# Nanobody edits against a Kordia DUF4476 domain-containing protein

Target, the DUF4476 domain-containing protein from Kordia: MKNNVTRFIFGIILLISLQTNAQTNDYKLENQFMNCVCSMFDDNGTELKKRIKNAEKELVKNEVLANTRGESYIALFKNIRTAIDGRVATFGISDYVIQSLMSSSNAKKYNACMGKMMQDAAYKDSKINKFITLSTTSGSNPKITDLTSKMLEIFEAKDFNHDFYKYLTFSLIDKYNMANKK

Starting nanobody, numbered sequentially along the chain: QLQLQESGPGLVKPSETLSLTCTVSGGSTFFHWELYSWIRQPPGKGLEWIGHIYNRESTSYNPSLENRVTISVDTSKNQFSLKLSSVTAADTAVYYCARRGFSLIPPISKDYRGQGTLVTVSS

All structures and binding effects described here were computed, and none were measured.

## E57→R

The E57→R mutant came out ahead of the starting design in the prediction and became the current lead. In CDR2, E57 had made no lasting contact, whereas arginine formed a salt bridge with target D95. Placing a positive charge near this acidic residue probably explained the gain.

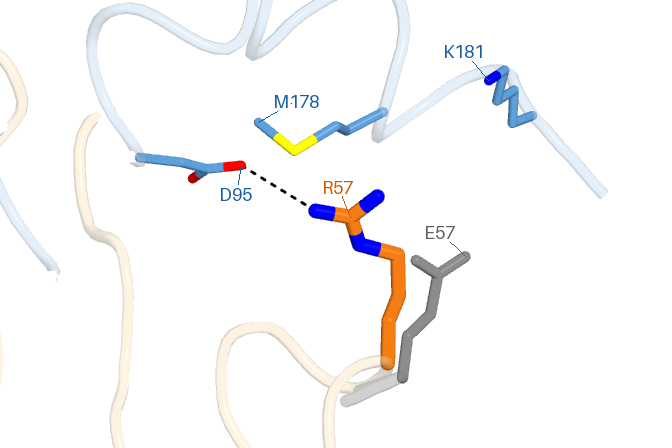
E57→R with target D95, M178 and K181, showing the old side chain in gray, the new one in orange and target residues in blue. Dashes in these pictures mark polar contacts in a single prediction; the text counts only contacts that most of the models share.

## S103→I

S103→I, in CDR3, scored far below the current lead and was dropped. The serine had no stable target partner, and the mutant could not be placed reliably on the target, so contacts did not explain the loss.

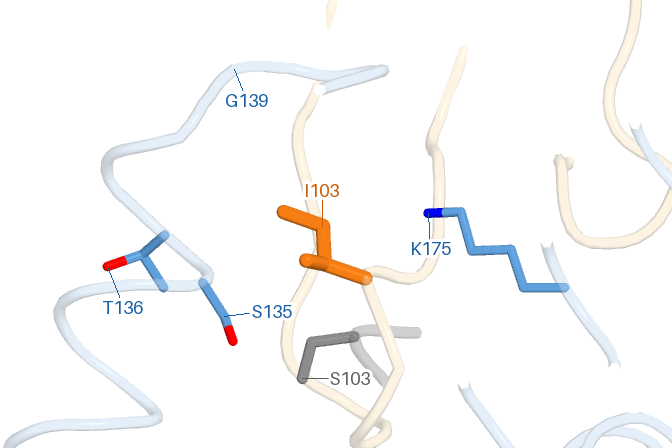
S103→I with target S135, T136, G139 and K175.

## P106→G

P106→G was predicted to bind more tightly and was kept. The CDR3 proline had rested against target M114, M118 and I132; glycine instead made a backbone hydrogen bond to target Y110. Binder P107 also gained contact with target M118, and binder I108 with target L101 and A107. A more flexible backbone may have let the loop settle better.

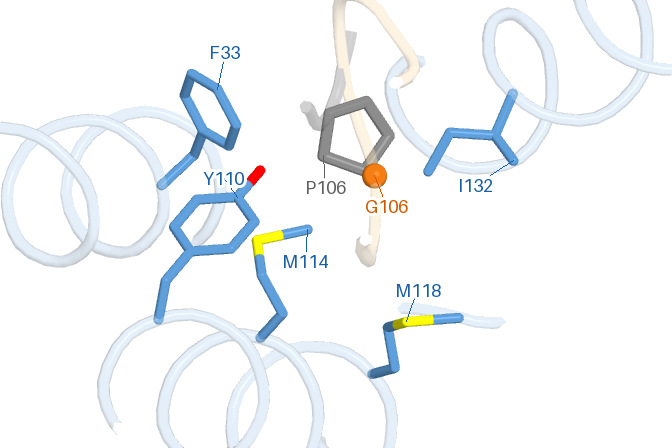
P106→G with target Y110, M114, M118 and I132.

## Y36→L and N55→D

Together, Y36→L and N55→D scored above the current lead, and both were carried forward. Binder position 36 made no steady contact before or after. In CDR2, N55 had only grazed target K175 and M178, while aspartate formed a salt bridge with that lysine despite lying near the like-charged target D95. Binder Y54 also reached target Q99. The bridge plausibly contributed, but neither edit was tested alone.

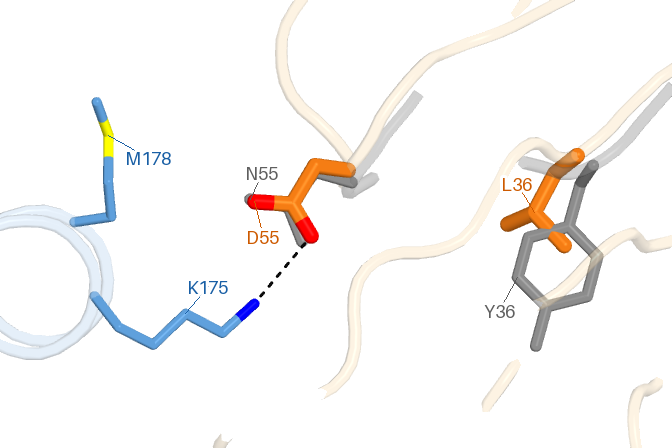
N55→D and Y36→L with target K175 and M178.

## T29→S, Y54→A, F102→I and S103→D

The mutant combining T29→S, Y54→A, F102→I and S103→D came out far behind in the prediction and was discarded. Binder Y54 had hydrogen-bonded to target D95 and lain across I98, Q99 and M102, whereas alanine only brushed the methionine. Binder I102 lost target M102, S29 lost target T136, and D103 scarcely reached target Y110. Reduced aromatic cover on this helical surface may have mattered, although the edits were not separated.

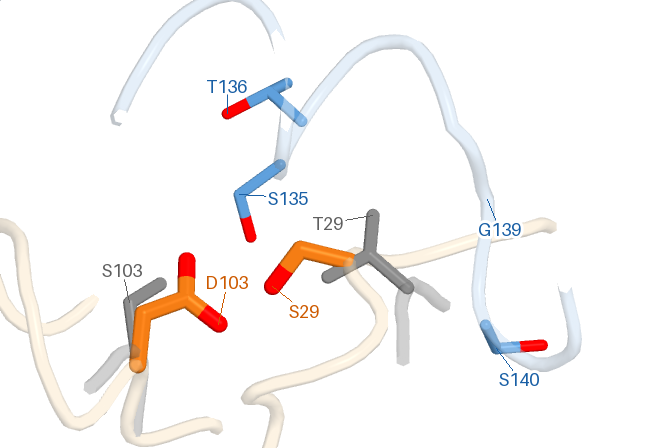
T29→S and S103→D with target S135, T136, G139 and S140.

## T29→S, H32→Y, R57→E and I105→L

The set T29→S, H32→Y, R57→E and I105→L was expected to hurt greatly and was not kept. Charge reversal at binder position 57 exchanged the salt bridge to target D95 for one to target K181. Binder S29 lost target S135, Y32 preserved the backbone hydrogen bond to target K175, and L105 met target L168 in place of Y167. No single edit could be blamed.

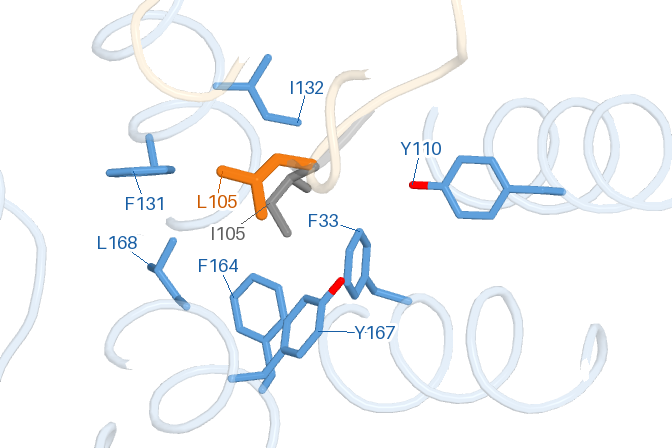
I105→L with target F33, F131, I132, F164, Y167 and L168.

## Y54→F and R100→K

With Y54→F and R100→K, the nanobody was predicted to bind more weakly, so the current lead stood. Lacking the hydroxyl, F54 lost the hydrogen bond to target D95 and the packing with D95 and Q99, while retaining target I98 and M102. Binder K100 gave up only faint contacts with target L101 and M102. The hydroxyl seemed the likelier cause, though it was not isolated.

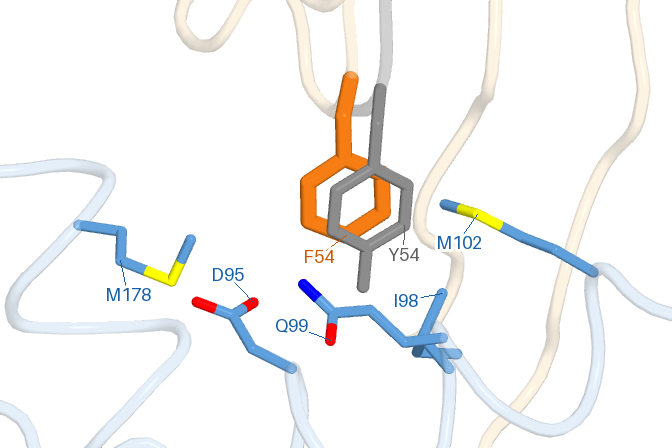
Y54→F with target D95, I98, Q99 and M102.

## P107→M

P107→M scored far below the current lead and was rejected. Methionine kept the CDR3 proline's contact with target M118 and added M114 and I132, but binder Y54 lost target Q99 and binder L104 lost target Y167. With other contacts also gained, the cause was unclear; proline's rigid ring may have supported the loop's shape.

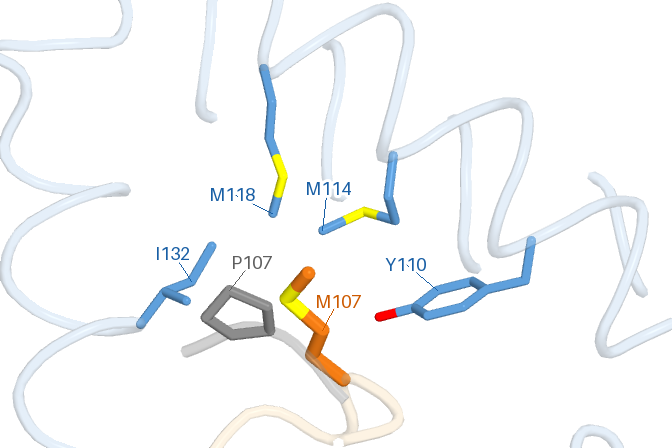
P107→M with target M114, M118 and I132, with the old binder laid onto the new pose.

## T29→S and I105→L

The pair T29→S and I105→L came out far behind in the prediction and was set aside. In CDR1, T29 had leaned on target S135 and T136, whereas serine only skimmed target S140. Binder L105 remained among target F33, F131, I132 and F164 but lost Y167. These modest changes did not clearly account for so large a drop.

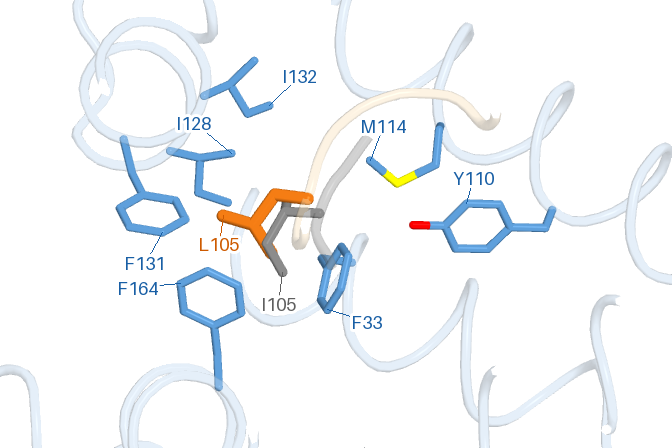
I105→L with target F33, F131, I132 and F164.

## T29→S, G101→L, I105→L and I108→V

Combining T29→S, G101→L, I105→L and I108→V was expected to help, and this mutant became the current lead. Binder S29 now hydrogen-bonded to the backbone of target S135, while L105 again sat in the hydrophobic pocket without target Y167. Binder V108 retained isoleucine's contacts with target L101, A107 and Y110 and its backbone hydrogen bond to target N111. The binder's own L101, like the glycine, had no steady target contact.

Comparison with the preceding mutant pointed to G101→L, I108→V or both as the reason for the reversal, perhaps through an effect on CDR3 shape.

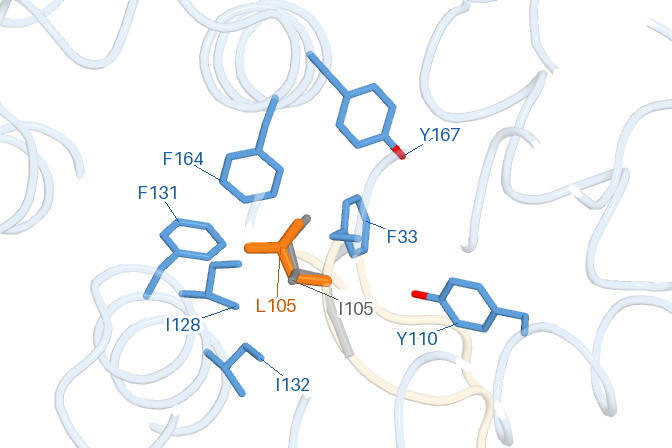
I105→L with target F33, F131, I132, F164 and Y167.

## F30→V, H52→W, F102→V and L104→Q

The F30→V, H52→W, F102→V and L104→Q mutant was predicted to bind much more weakly and was dropped. Binder V30 lost target K175 and the backbone hydrogen bond with target G139. Binder V102 lost target M102, which binder W52 now pressed against. Binder Q104 gained hydrogen bonds to target S94, Y167 and S171 but left F131 and L168, and the R57 salt bridge to target D95 disappeared. The new polar contacts apparently could not offset the combined losses.

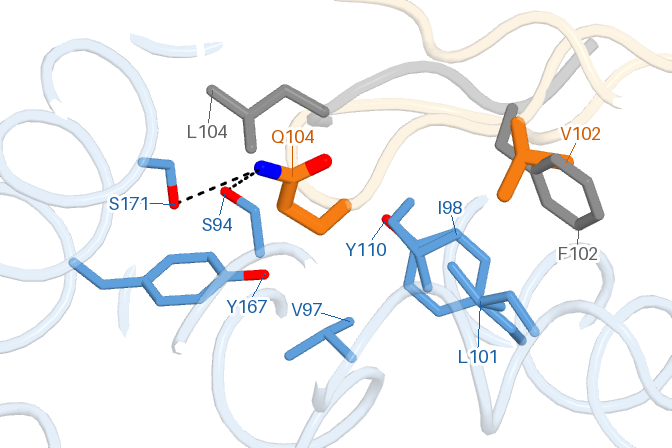
L104→Q and F102→V with target S94, I98, L101, Y167 and S171.

## S103→F and P107→E

S103→F with P107→E scored far below the current lead, which was retained. The nanobody adopted a different pose, with F103 only grazing target Y110 and E107 lacking proline's contact with target M118. Either bulk at binder position 103 or a charge beside that nonpolar patch could have been responsible.

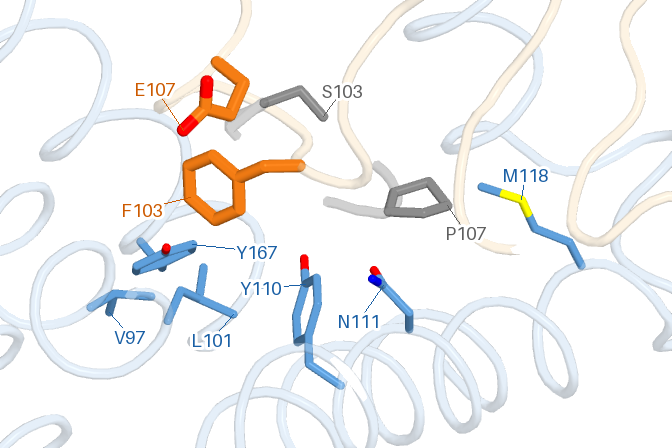
S103→F and P107→E with target L101, Y110, N111 and M118.

## S28→D, S29→G, F30→R and L105→G

Together, S28→D, S29→G, F30→R and L105→G were expected to hurt severely and were not adopted. No dependable pose emerged, so new contacts could not be assigned. The edits removed the F30 ring from target P142 and L147 and the L105 side chain from the pocket around target F33, plausibly weakening hydrophobic anchors in both CDR1 and CDR3.

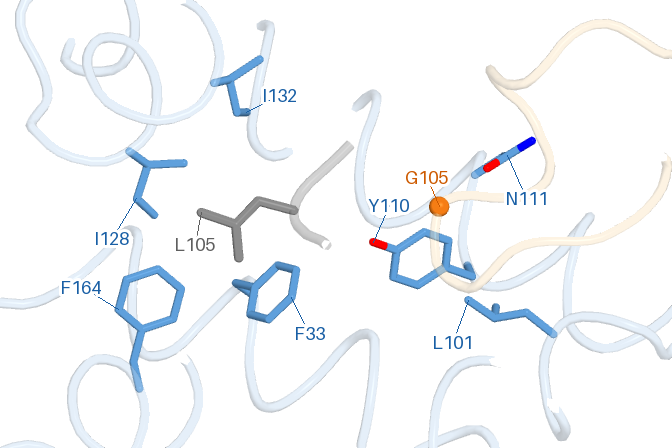
L105→G with target F33, I128, I132 and F164, with the mutant laid onto the earlier design's pose.

## L104→Y

L104→Y alone came out far behind in the prediction and was discarded. The CDR3 leucine had nestled among target F131, Y167, L168 and S171, of which tyrosine kept only S171. Binder R57 also lost its bridge to target D95, and V108 lost target A107. The larger, more polar ring probably fitted this site poorly.

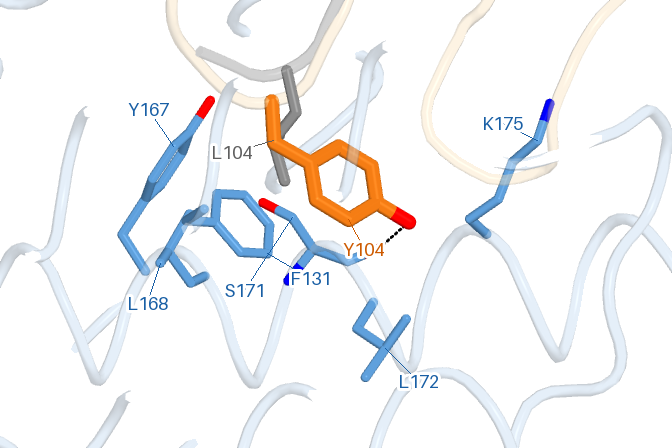
L104→Y with target F131, Y167, L168 and S171.

## Y54→L

Y54→L scored below the current lead and was not carried forward. Leucine held on to target I98 but lost Q99, M102 and the hydrogen bond to D95. Consistent with the alanine and phenylalanine mutants, this suggested that the site suited a ring and a hydroxyl together.

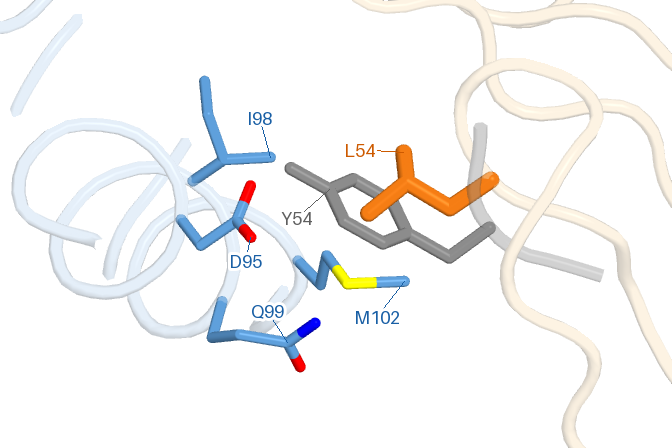
Y54→L with target D95, I98, Q99 and M102.

## L104→Y and L105→M

The mutant carrying L104→Y and L105→M was predicted to bind far more weakly and was rejected. Binder Y104 lost target F131, M105 traded target I132 for L168, and V108 again lost target A107. Since L104→Y had fared badly alone, the effect of methionine remained uncertain.

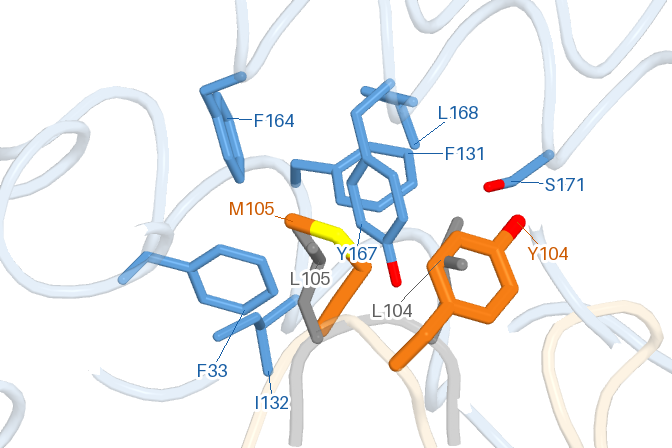
L105→M and L104→Y with target F33, F131, I132, Y167 and L168.

## S28→N, S29→K, L105→I and P107→N

The combination of S28→N, S29→K, L105→I and P107→N came out far behind in the prediction, leaving the current lead unchanged. In an altered pose, binder N28 and K29 had no stable partners, and N107 lay loosely by target K175 instead of M118. Binder I105 kept target F33 but otherwise moved to V97, I98, L101 and Y110. The shift could not be traced to one edit.

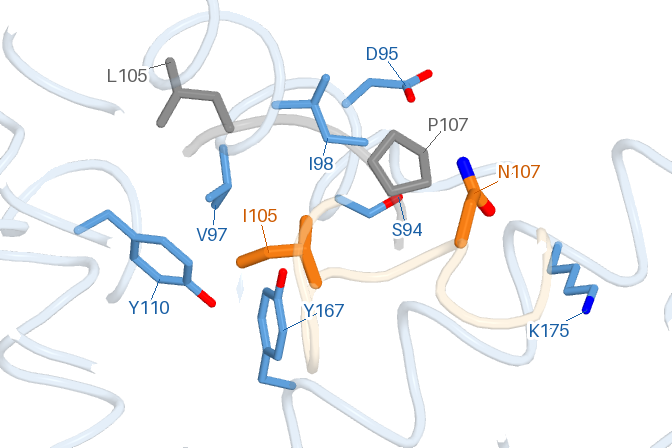
L105→I and P107→N with target V97, I98, Y110 and K175, with the old binder laid onto the new pose.

## Final design

The best design carried T29→S, Y36→L, N55→D, E57→R, G101→L, I105→L, P106→G and I108→V. It scored far above the starting nanobody, and its interface was predicted with confidence.

Final sequence: QLQLQESGPGLVKPSETLSLTCTVSGGSSFFHWELLSWIRQPPGKGLEWIGHIYDRRSTSYNPSLENRVTISVDTSKNQFSLKLSSVTAADTAVYYCARRLFSLLGPVSKDYRGQGTLVTVSS

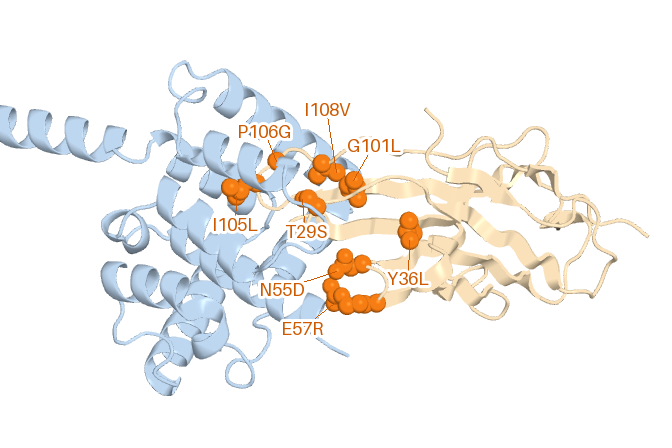
The whole final complex, with the target in pale blue, the binder in pale orange and side chains that differ from the start as orange spheres.

## What the predictions favored

The predictions favored aliphatic CDR3 side chains fitted against the target's helices: leucine at 104 against target F131, Y167 and L168, and leucine or isoleucine at 105, depending on the accompanying edits, among target F33, F131, I132 and F164. Binder G106 and V108 supplied backbone hydrogen bonds to target Y110 and N111, with P107 on target M118. Binder aromatics F30, F31, W33 and F102 covered further nonpolar surface, including target I98, L147 and L172, although none was edited alone.

In CDR2, the favored side chains were polar and complementary: tyrosine at 54 and arginine at 57 for target D95, and, less certainly, aspartate at 55 for target K175.

The clearest binder edits to avoid were S103→I, L104→Y, P107→M and, less severely, Y54→L. Combinations that replaced F30 or F102, or removed the side chain at 105, were also disfavored. Added contacts alone did not ensure a better prediction, and the favored binder paired a closely fitting hydrophobic CDR3 with matched charges in CDR2.